Reworking a nanobody against a pyruvate kinase domain, one round at a time

Target sequence: MNRLIMAAESNGGPVIELRRGRSVTAQEAVSRAAVLLARDLGARAIAAHTTRGLTARFIAAGREPIPLLAFTPHSEIRSQLSLTWGCETFVVAETSDTDEMVRQVDHAMIAAGRGKIGDLVVIVAGMPAGRAGNSNTLRVHRLGEPVGQ
Starting nanobody: QVQLVESGGGLVQAGGSLRLSCAASGRTSSLVAMGWFRQAPGKEREFVAAIEWDGGSTYYADSVKGRFTISRDNAKNTVYLQMNSLKPEDTAVYYCAALIFKLDGISGAGFYAYWGQGTQVTVSS

The target is a bacterial pyruvate kinase C-terminal domain-containing protein; pyruvate kinase catalyses the last step of glycolysis. The binder is a nanobody, numbered here straight along its chain rather than by an antibody scheme. Structures and outcomes alike come from computer models, not from measurements.

The site combines a strand running from the target's Glu88 to Val92, helix residues including Arg78, Glu100, Arg103, His107, Ala108, Ala111 and Ala112, and loop residues such as Ala93 and Arg114. It is greasy in the middle, with charges around it.

In the starting model, CDR3 supplies most of the contacts. The binder's Phe101 packs against the target's Phe90, His107, Ala108, Ala111 and Ala112. Leu103 packs on Phe90, and its backbone hydrogen-bonds to Arg78. Lys102 pairs backbone to backbone with Val91, and Asp104 forms a salt bridge with Arg78. Ile100 and Ala113 both rest on His107, while Phe111 sits on Ala112. From CDR1, Val32 packs on Val92 and Ala93, and Arg27 lies near the like-charged Arg103.

Each round tests mutations on the best design so far, the incumbent.

Round 1. Binding after Ile100Ala/Leu103Asp is predicted to be far weaker, so the starting design remains the incumbent. Both positions are in CDR3, where Ile100 packs on the target's His107 and Leu103 on Phe90. The model settles on no reliable placement for the variant, so its new contacts can't be read. A likely reason is that alanine offers less surface and aspartate puts a charge beside greasy Phe90.

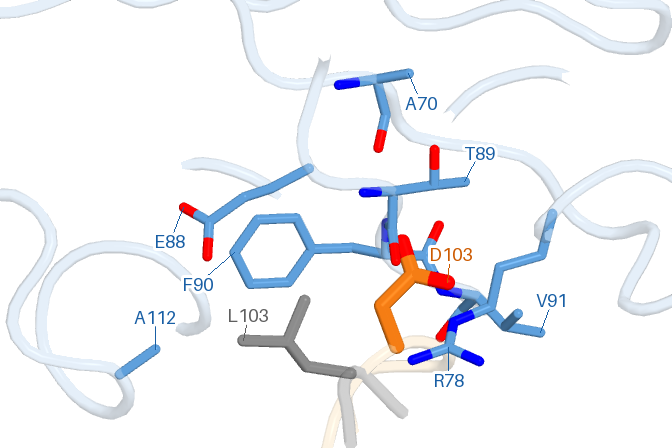
Leu103Asp in orange over the old side chain in gray, laid onto the earlier pose, with target residues including Arg78, Phe90 and Ala112 in blue. These views use one predicted model apiece and draw its polar contacts as dashes; a bond that most other predictions lack is treated as absent in the text.

Round 2. The Phe101Arg/Ala113Trp variant shows far poorer predicted binding, and the incumbent stands. Phe101 is the CDR3 residue touching the target's Phe90, His107 and three helix alanines; Ala113 is a small neighbor of His107. Again the model gives no trustworthy pose. Arginine probably suits the largely nonpolar surroundings of position 101 badly, though the bulky tryptophan could also contribute.

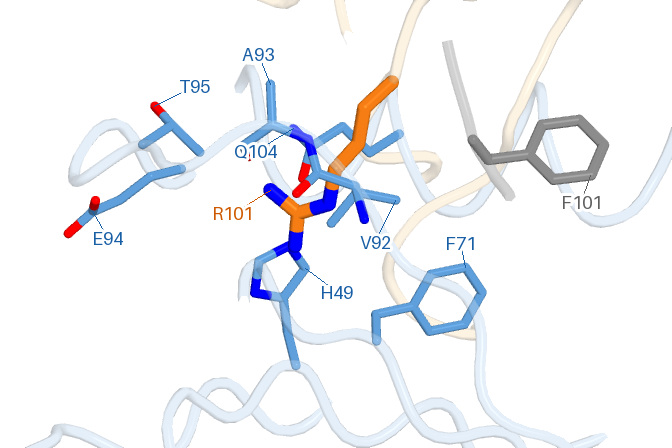
Phe101Arg laid onto the earlier pose, with target residues including Val92, Ala93 and Gln104.

Round 3. Phe101Ile/Leu103Ile is expected to weaken binding by a large margin, leaving the incumbent in place. Both CDR3 residues pack on the target's Phe90 before the change, and afterwards neither has a dependable set of contacts. Isoleucine stays greasy but lacks phenylalanine's aromatic ring, which may matter at 101. The contacts give no reason why so mild a swap at 103 would hurt.

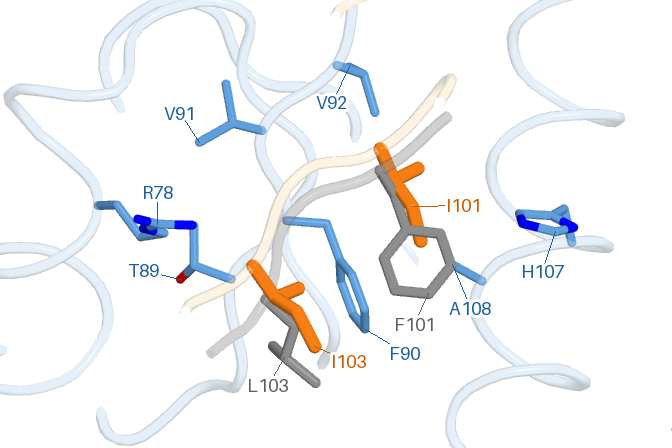
Phe101Ile/Leu103Ile near the target's Arg78, Phe90, His107 and Ala108.

Round 4. Binding after Phe101Met/Leu103Glu is predicted to be far weaker; the incumbent is kept. The same two CDR3 positions are involved, and the interface can't be modelled with confidence. Methionine is nonpolar but not aromatic, while glutamate brings a negative charge to a residue that had been packing on the target's Phe90. That charge is a plausible cause, but the two mutations can't be separated.

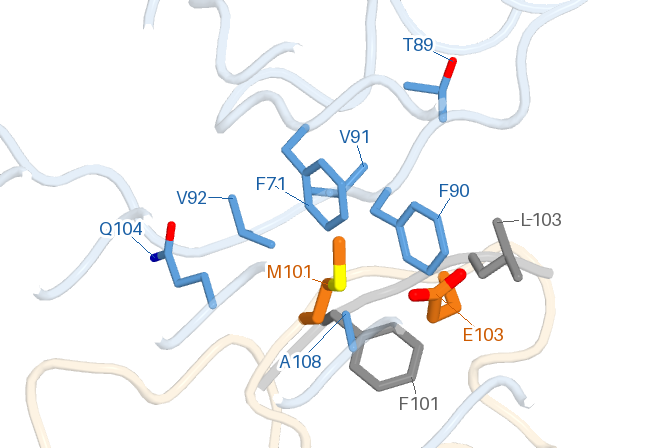
Phe101Met/Leu103Glu laid onto the earlier pose, with target residues including Phe90, Val92 and Ala108.

Round 5. The Phe101Val/Ala113Leu variant shows far poorer predicted binding, so nothing is carried forward. This time the contacts are readable. Val101 still reaches the target's Phe90, His107 and Ala108 and adds Val92 and Gln104, but loses Ala111 and Ala112. Leu113 stays on His107, as Ala113 did. Valine's smaller side chain may simply fill the space less well than phenylalanine.

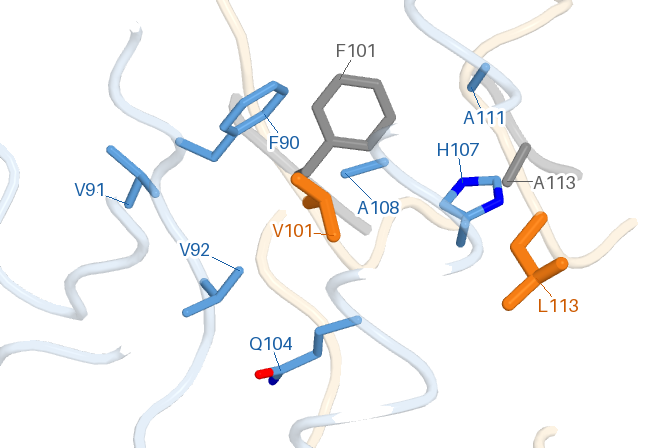
Phe101Val/Ala113Leu beside the target's Phe90, Gln104, His107 and Ala108.

Round 6. Leu103Arg/Ala113Ser is expected to weaken binding severely, and the incumbent holds. Leu103 had packed on the target's Phe90 with its backbone bonded to Arg78; Ala113 had touched His107. No firm pose emerges to show what replaces these contacts. Arginine at 103 probably suffers from placing a positive charge near the target's own Arg78.

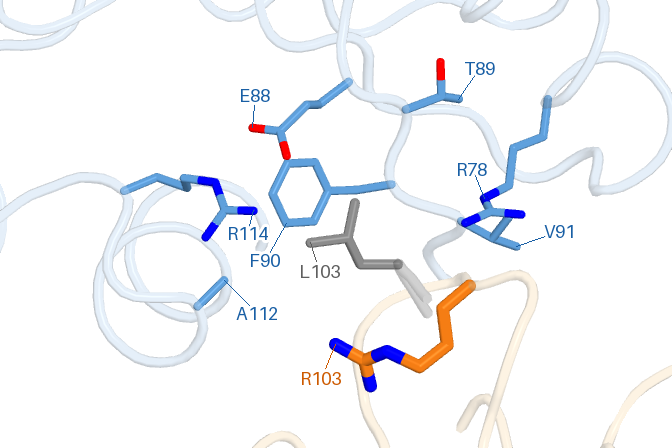
Leu103Arg laid onto the earlier pose, with target residues including Arg78, Phe90 and Arg114.

Round 7. Binding after Ser30Ile/Leu103Phe is predicted to be stronger, and both mutations enter the incumbent. In CDR1, Ser30 only grazed the target's Ala93 and Glu100, whereas Ile30 packs on Glu100. In CDR3, Phe103 keeps the backbone bond to Arg78 and the contact with Phe90, adding Glu88, Ala112 and Arg114. Lys102 also now packs on Val91. The larger side chains probably help by covering more of the target, but the gain belongs to the pair.

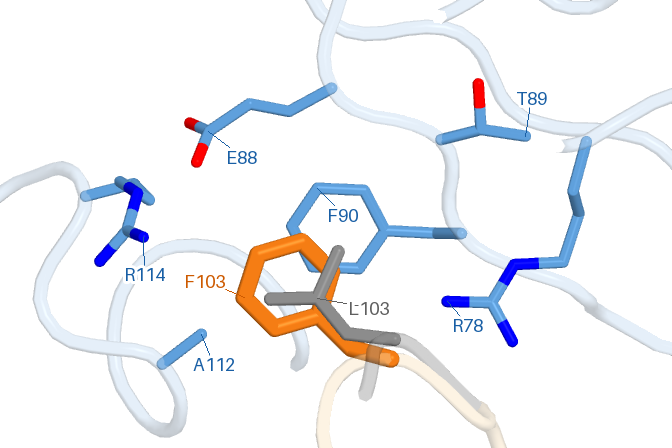
Leu103Phe among the target's Arg78, Glu88, Phe90, Ala112 and Arg114.

Round 8. The Ile106Leu/Ala113Lys variant shows better predicted binding, and becomes the new incumbent. Position 106 in CDR3 has no lasting target contact before or after. At 113, lysine packs on the target's His107 just as alanine did. The listed contacts therefore don't explain the improvement, and neither mutation can claim it.

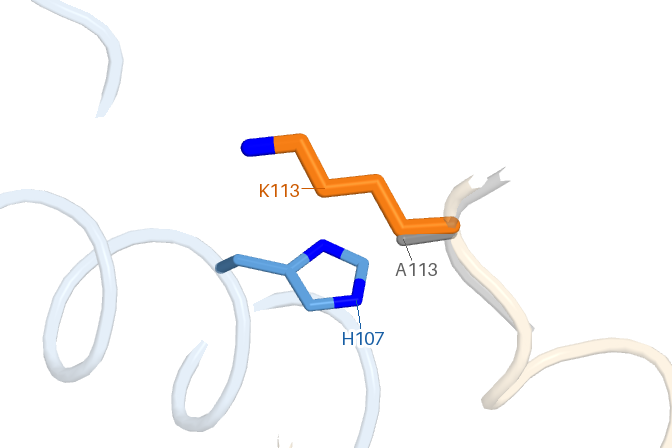
Ala113Lys beside the target's His107.

Round 9. Ile30Phe/Lys102Arg is expected to weaken binding greatly, so Ile30 and Lys102 stay. Phe30 still packs on the target's Glu100. Arg102 keeps its backbone pairing with Val91, but no longer packs on that residue and now sits close to the like-charged Arg78. That repulsion is a reasonable suspect, although Phe30 changed too.

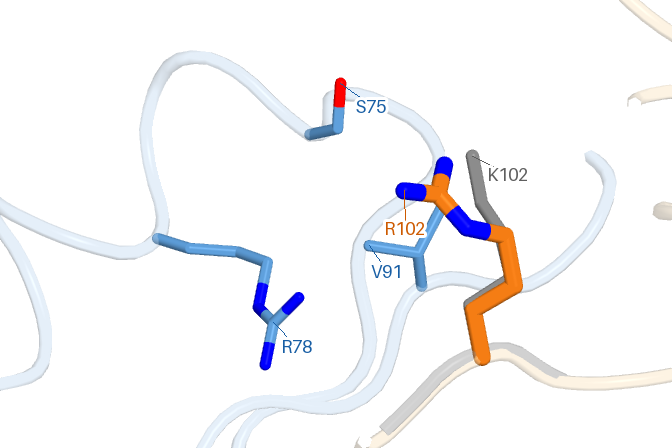
Lys102Arg with the target's Ser75, Arg78 and Val91.

Round 10. Binding after Lys102Arg/Lys113Arg is predicted to be far weaker, and the incumbent is unchanged. Arg102 again comes close to the target's Arg78, this time while keeping both its backbone pairing and its packing on Val91. Arg113 makes only slight contact with His107, where Lys113 had packed. Elsewhere, Ile30 loses Glu100 and Phe111 loses its backbone bond to His107. Like charges at 102 may again contribute.

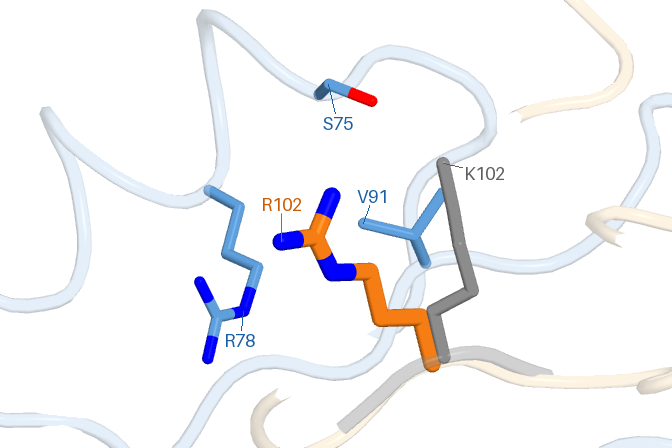
Lys102Arg, from the variant that also carries Lys113Arg, with the target's Ser75, Arg78 and Val91.

Round 11. The Ser29Asp/Phe111Ile variant shows essentially unchanged predicted binding, so the incumbent stays as it is. Asp29, in CDR1, brushes the target's Ala93 just as Ser29 did. In CDR3, Ile111 keeps the backbone bond to His107 and the packing on Ala111 but gives up Ala112, while Phe103 picks up Thr89. The small loss and small gain may roughly cancel.

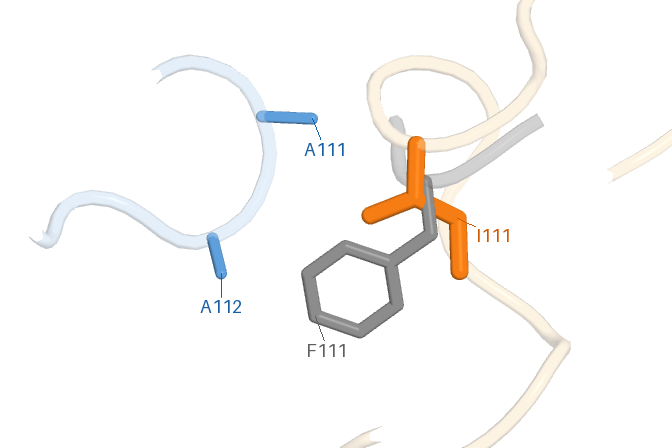
Phe111Ile beside the target's Ala111 and Ala112.

Round 12. Phe101Pro/Lys113Tyr is expected to weaken binding sharply, and neither mutation is kept. Phe101 had packed on the target's Phe90, His107, Ala108 and Ala111, and Lys113 on His107. The model can't place the variant reliably. Proline is smaller than phenylalanine and has no aromatic ring, a likely handicap at 101; the part played by Tyr113 is unknown.

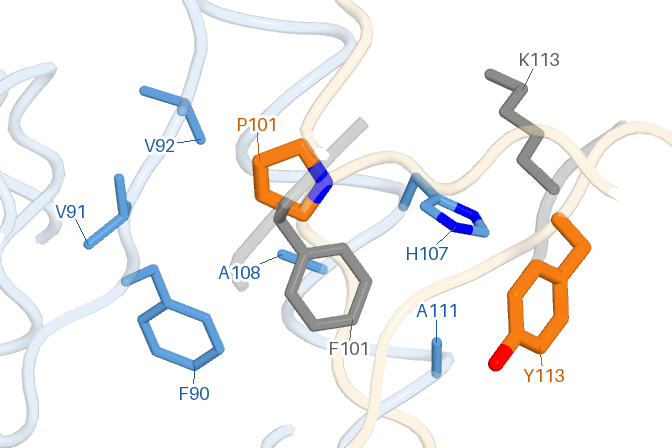
Phe101Pro/Lys113Tyr laid onto the earlier pose, with target residues including Phe90, His107 and Ala111.

Round 13. Binding after Phe101Val/Lys113Leu is predicted to be weaker, though not drastically so, and the incumbent survives. Val101 holds on to the target's Phe90, His107 and Ala108, gains Val92 and loses Ala111. Leu113 packs on His107, as Lys113 does. Valine's smaller size again offers a plausible explanation.

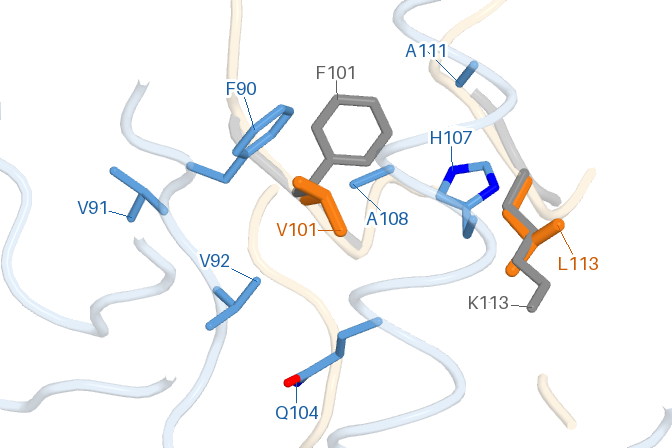
Phe101Val/Lys113Leu near the target's Phe90, Val92, His107 and Ala108.

Round 14. The Val32Pro/Phe103Leu variant shows far poorer predicted binding, so Val32 and Phe103 remain. Val32, in CDR1, packs on the target's Val92 and Ala93; Phe103 covers Glu88, Phe90, Ala112 and Arg114. The variant's contacts are too uncertain to read. Leucine is smaller than phenylalanine and probably covers less, but proline at 32 may be just as much to blame.

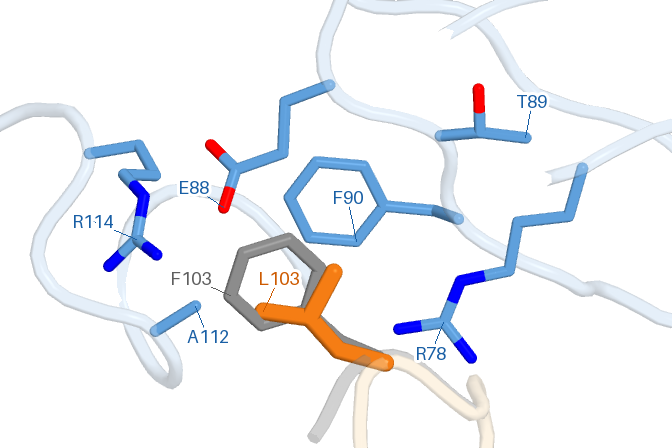
Phe103Leu with the target's Arg78, Glu88, Phe90 and Arg114.

Round 15. Phe103Asn/Gly110Asp is expected to weaken binding by a wide margin, and the incumbent is retained. Asn103 keeps the backbone bond to the target's Arg78 and some packing on Phe90, but loses Glu88, Ala112 and Arg114. Asp110 grazes Ala111 much as Gly110 did, and the whole pose shifts. Asparagine is smaller and more polar than phenylalanine, which probably costs packing here.

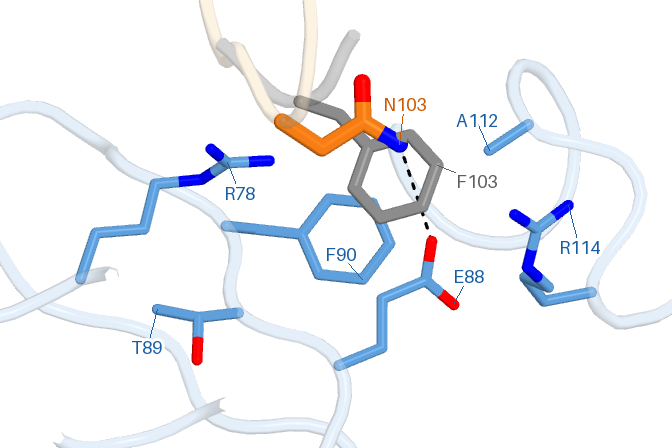
Phe103Asn with the target's Arg78, Glu88, Phe90 and Ala112.

Round 16. Binding after Gly108Arg/Phe111Tyr is predicted to be stronger, and the pair joins the incumbent. Arg108, in CDR3, has no steady contact with the target, and neither did Gly108. Tyr111 preserves everything Phe111 had: the backbone bond to His107 and the packing on Ala111 and Ala112. The contacts leave this gain unexplained, and its source could be either mutation.

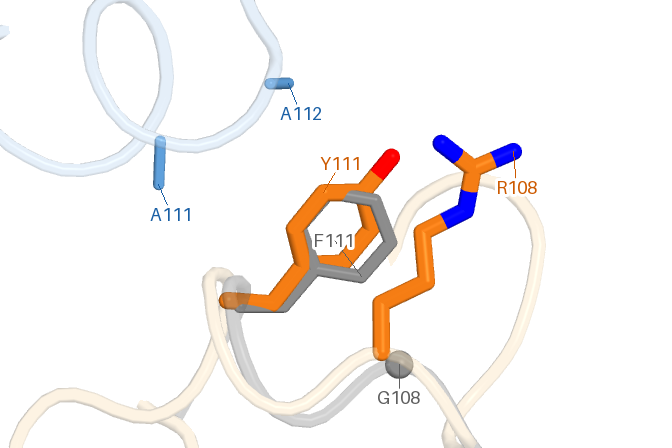
Phe111Tyr/Gly108Arg beside the target's Ala111 and Ala112.

Round 17. The Phe101Tyr/Lys102Arg variant shows far poorer predicted binding, and the incumbent is not replaced. Tyr101 keeps an aromatic ring but adds a polar hydroxyl where Phe101 packs on the target's Phe90 and helix alanines. No convincing pose is available, so the contacts can't say which change matters. Arginine at 102 may again bring unwelcome positive charge near Arg78.

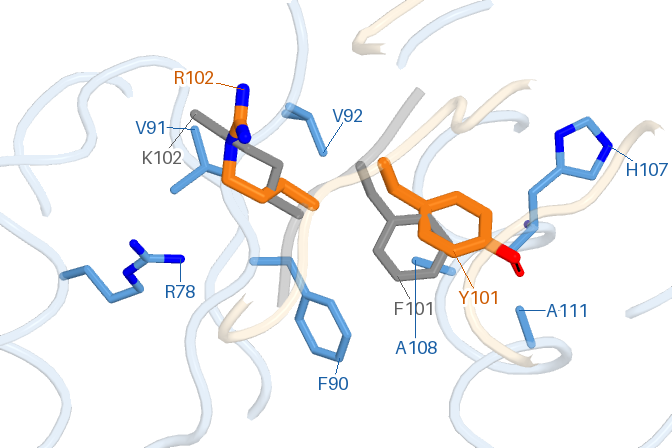
Phe101Tyr/Lys102Arg near the target's Arg78, Phe90, Val91 and His107.

The best design overall is the one from round 16, predicted to bind far more strongly than the start. It carries Ser30Ile, Leu103Phe, Ile106Leu, Gly108Arg, Phe111Tyr and Ala113Lys.

Final nanobody: QVQLVESGGGLVQAGGSLRLSCAASGRTSILVAMGWFRQAPGKEREFVAAIEWDGGSTYYADSVKGRFTISRDNAKNTVYLQMNSLKPEDTAVYYCAALIFKFDGLSRAGYYKYWGQGTQVTVSS

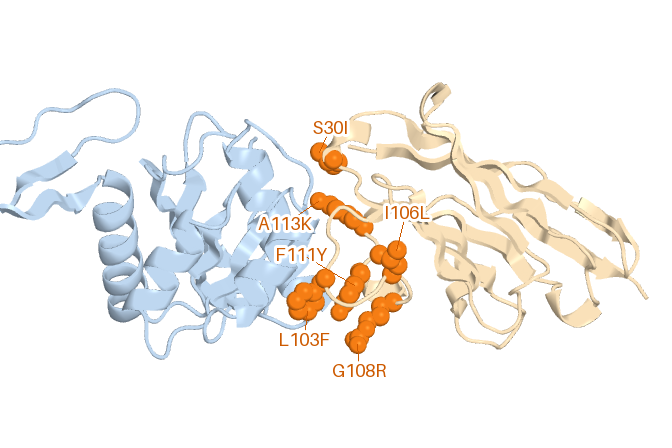
The whole final complex, with the target in pale blue, the nanobody in pale orange, and the side chains that differ from the start as orange spheres.

What this target wants from a binder, as far as the predictions go, is a CDR3 with large nonpolar side chains at its center. They favor phenylalanine at 101, against the target's Phe90, His107, Ala108 and Ala111: arginine, isoleucine, methionine, valine, proline and tyrosine all do worse there, always alongside a second mutation. They also favor phenylalanine at 103, where charged residues, asparagine and smaller aliphatics all appear in weaker combinations.

At 102, the predictions favor lysine over arginine, which sits in three much weaker variants and, where the pose is readable, crowds the target's Arg78. At 113, lysine on His107 belongs to the best design, but its own share is unproven. Position 111 seems more forgiving: phenylalanine, isoleucine and tyrosine all keep the backbone bond to His107.

In CDR1, isoleucine at 30 and valine at 32 look worth keeping, on thinner evidence. The main things to avoid are charge or lost bulk at 101 and 103, and arginine at 102. Since every round changes two residues at once, single mutations would be the natural way to test each of these lessons.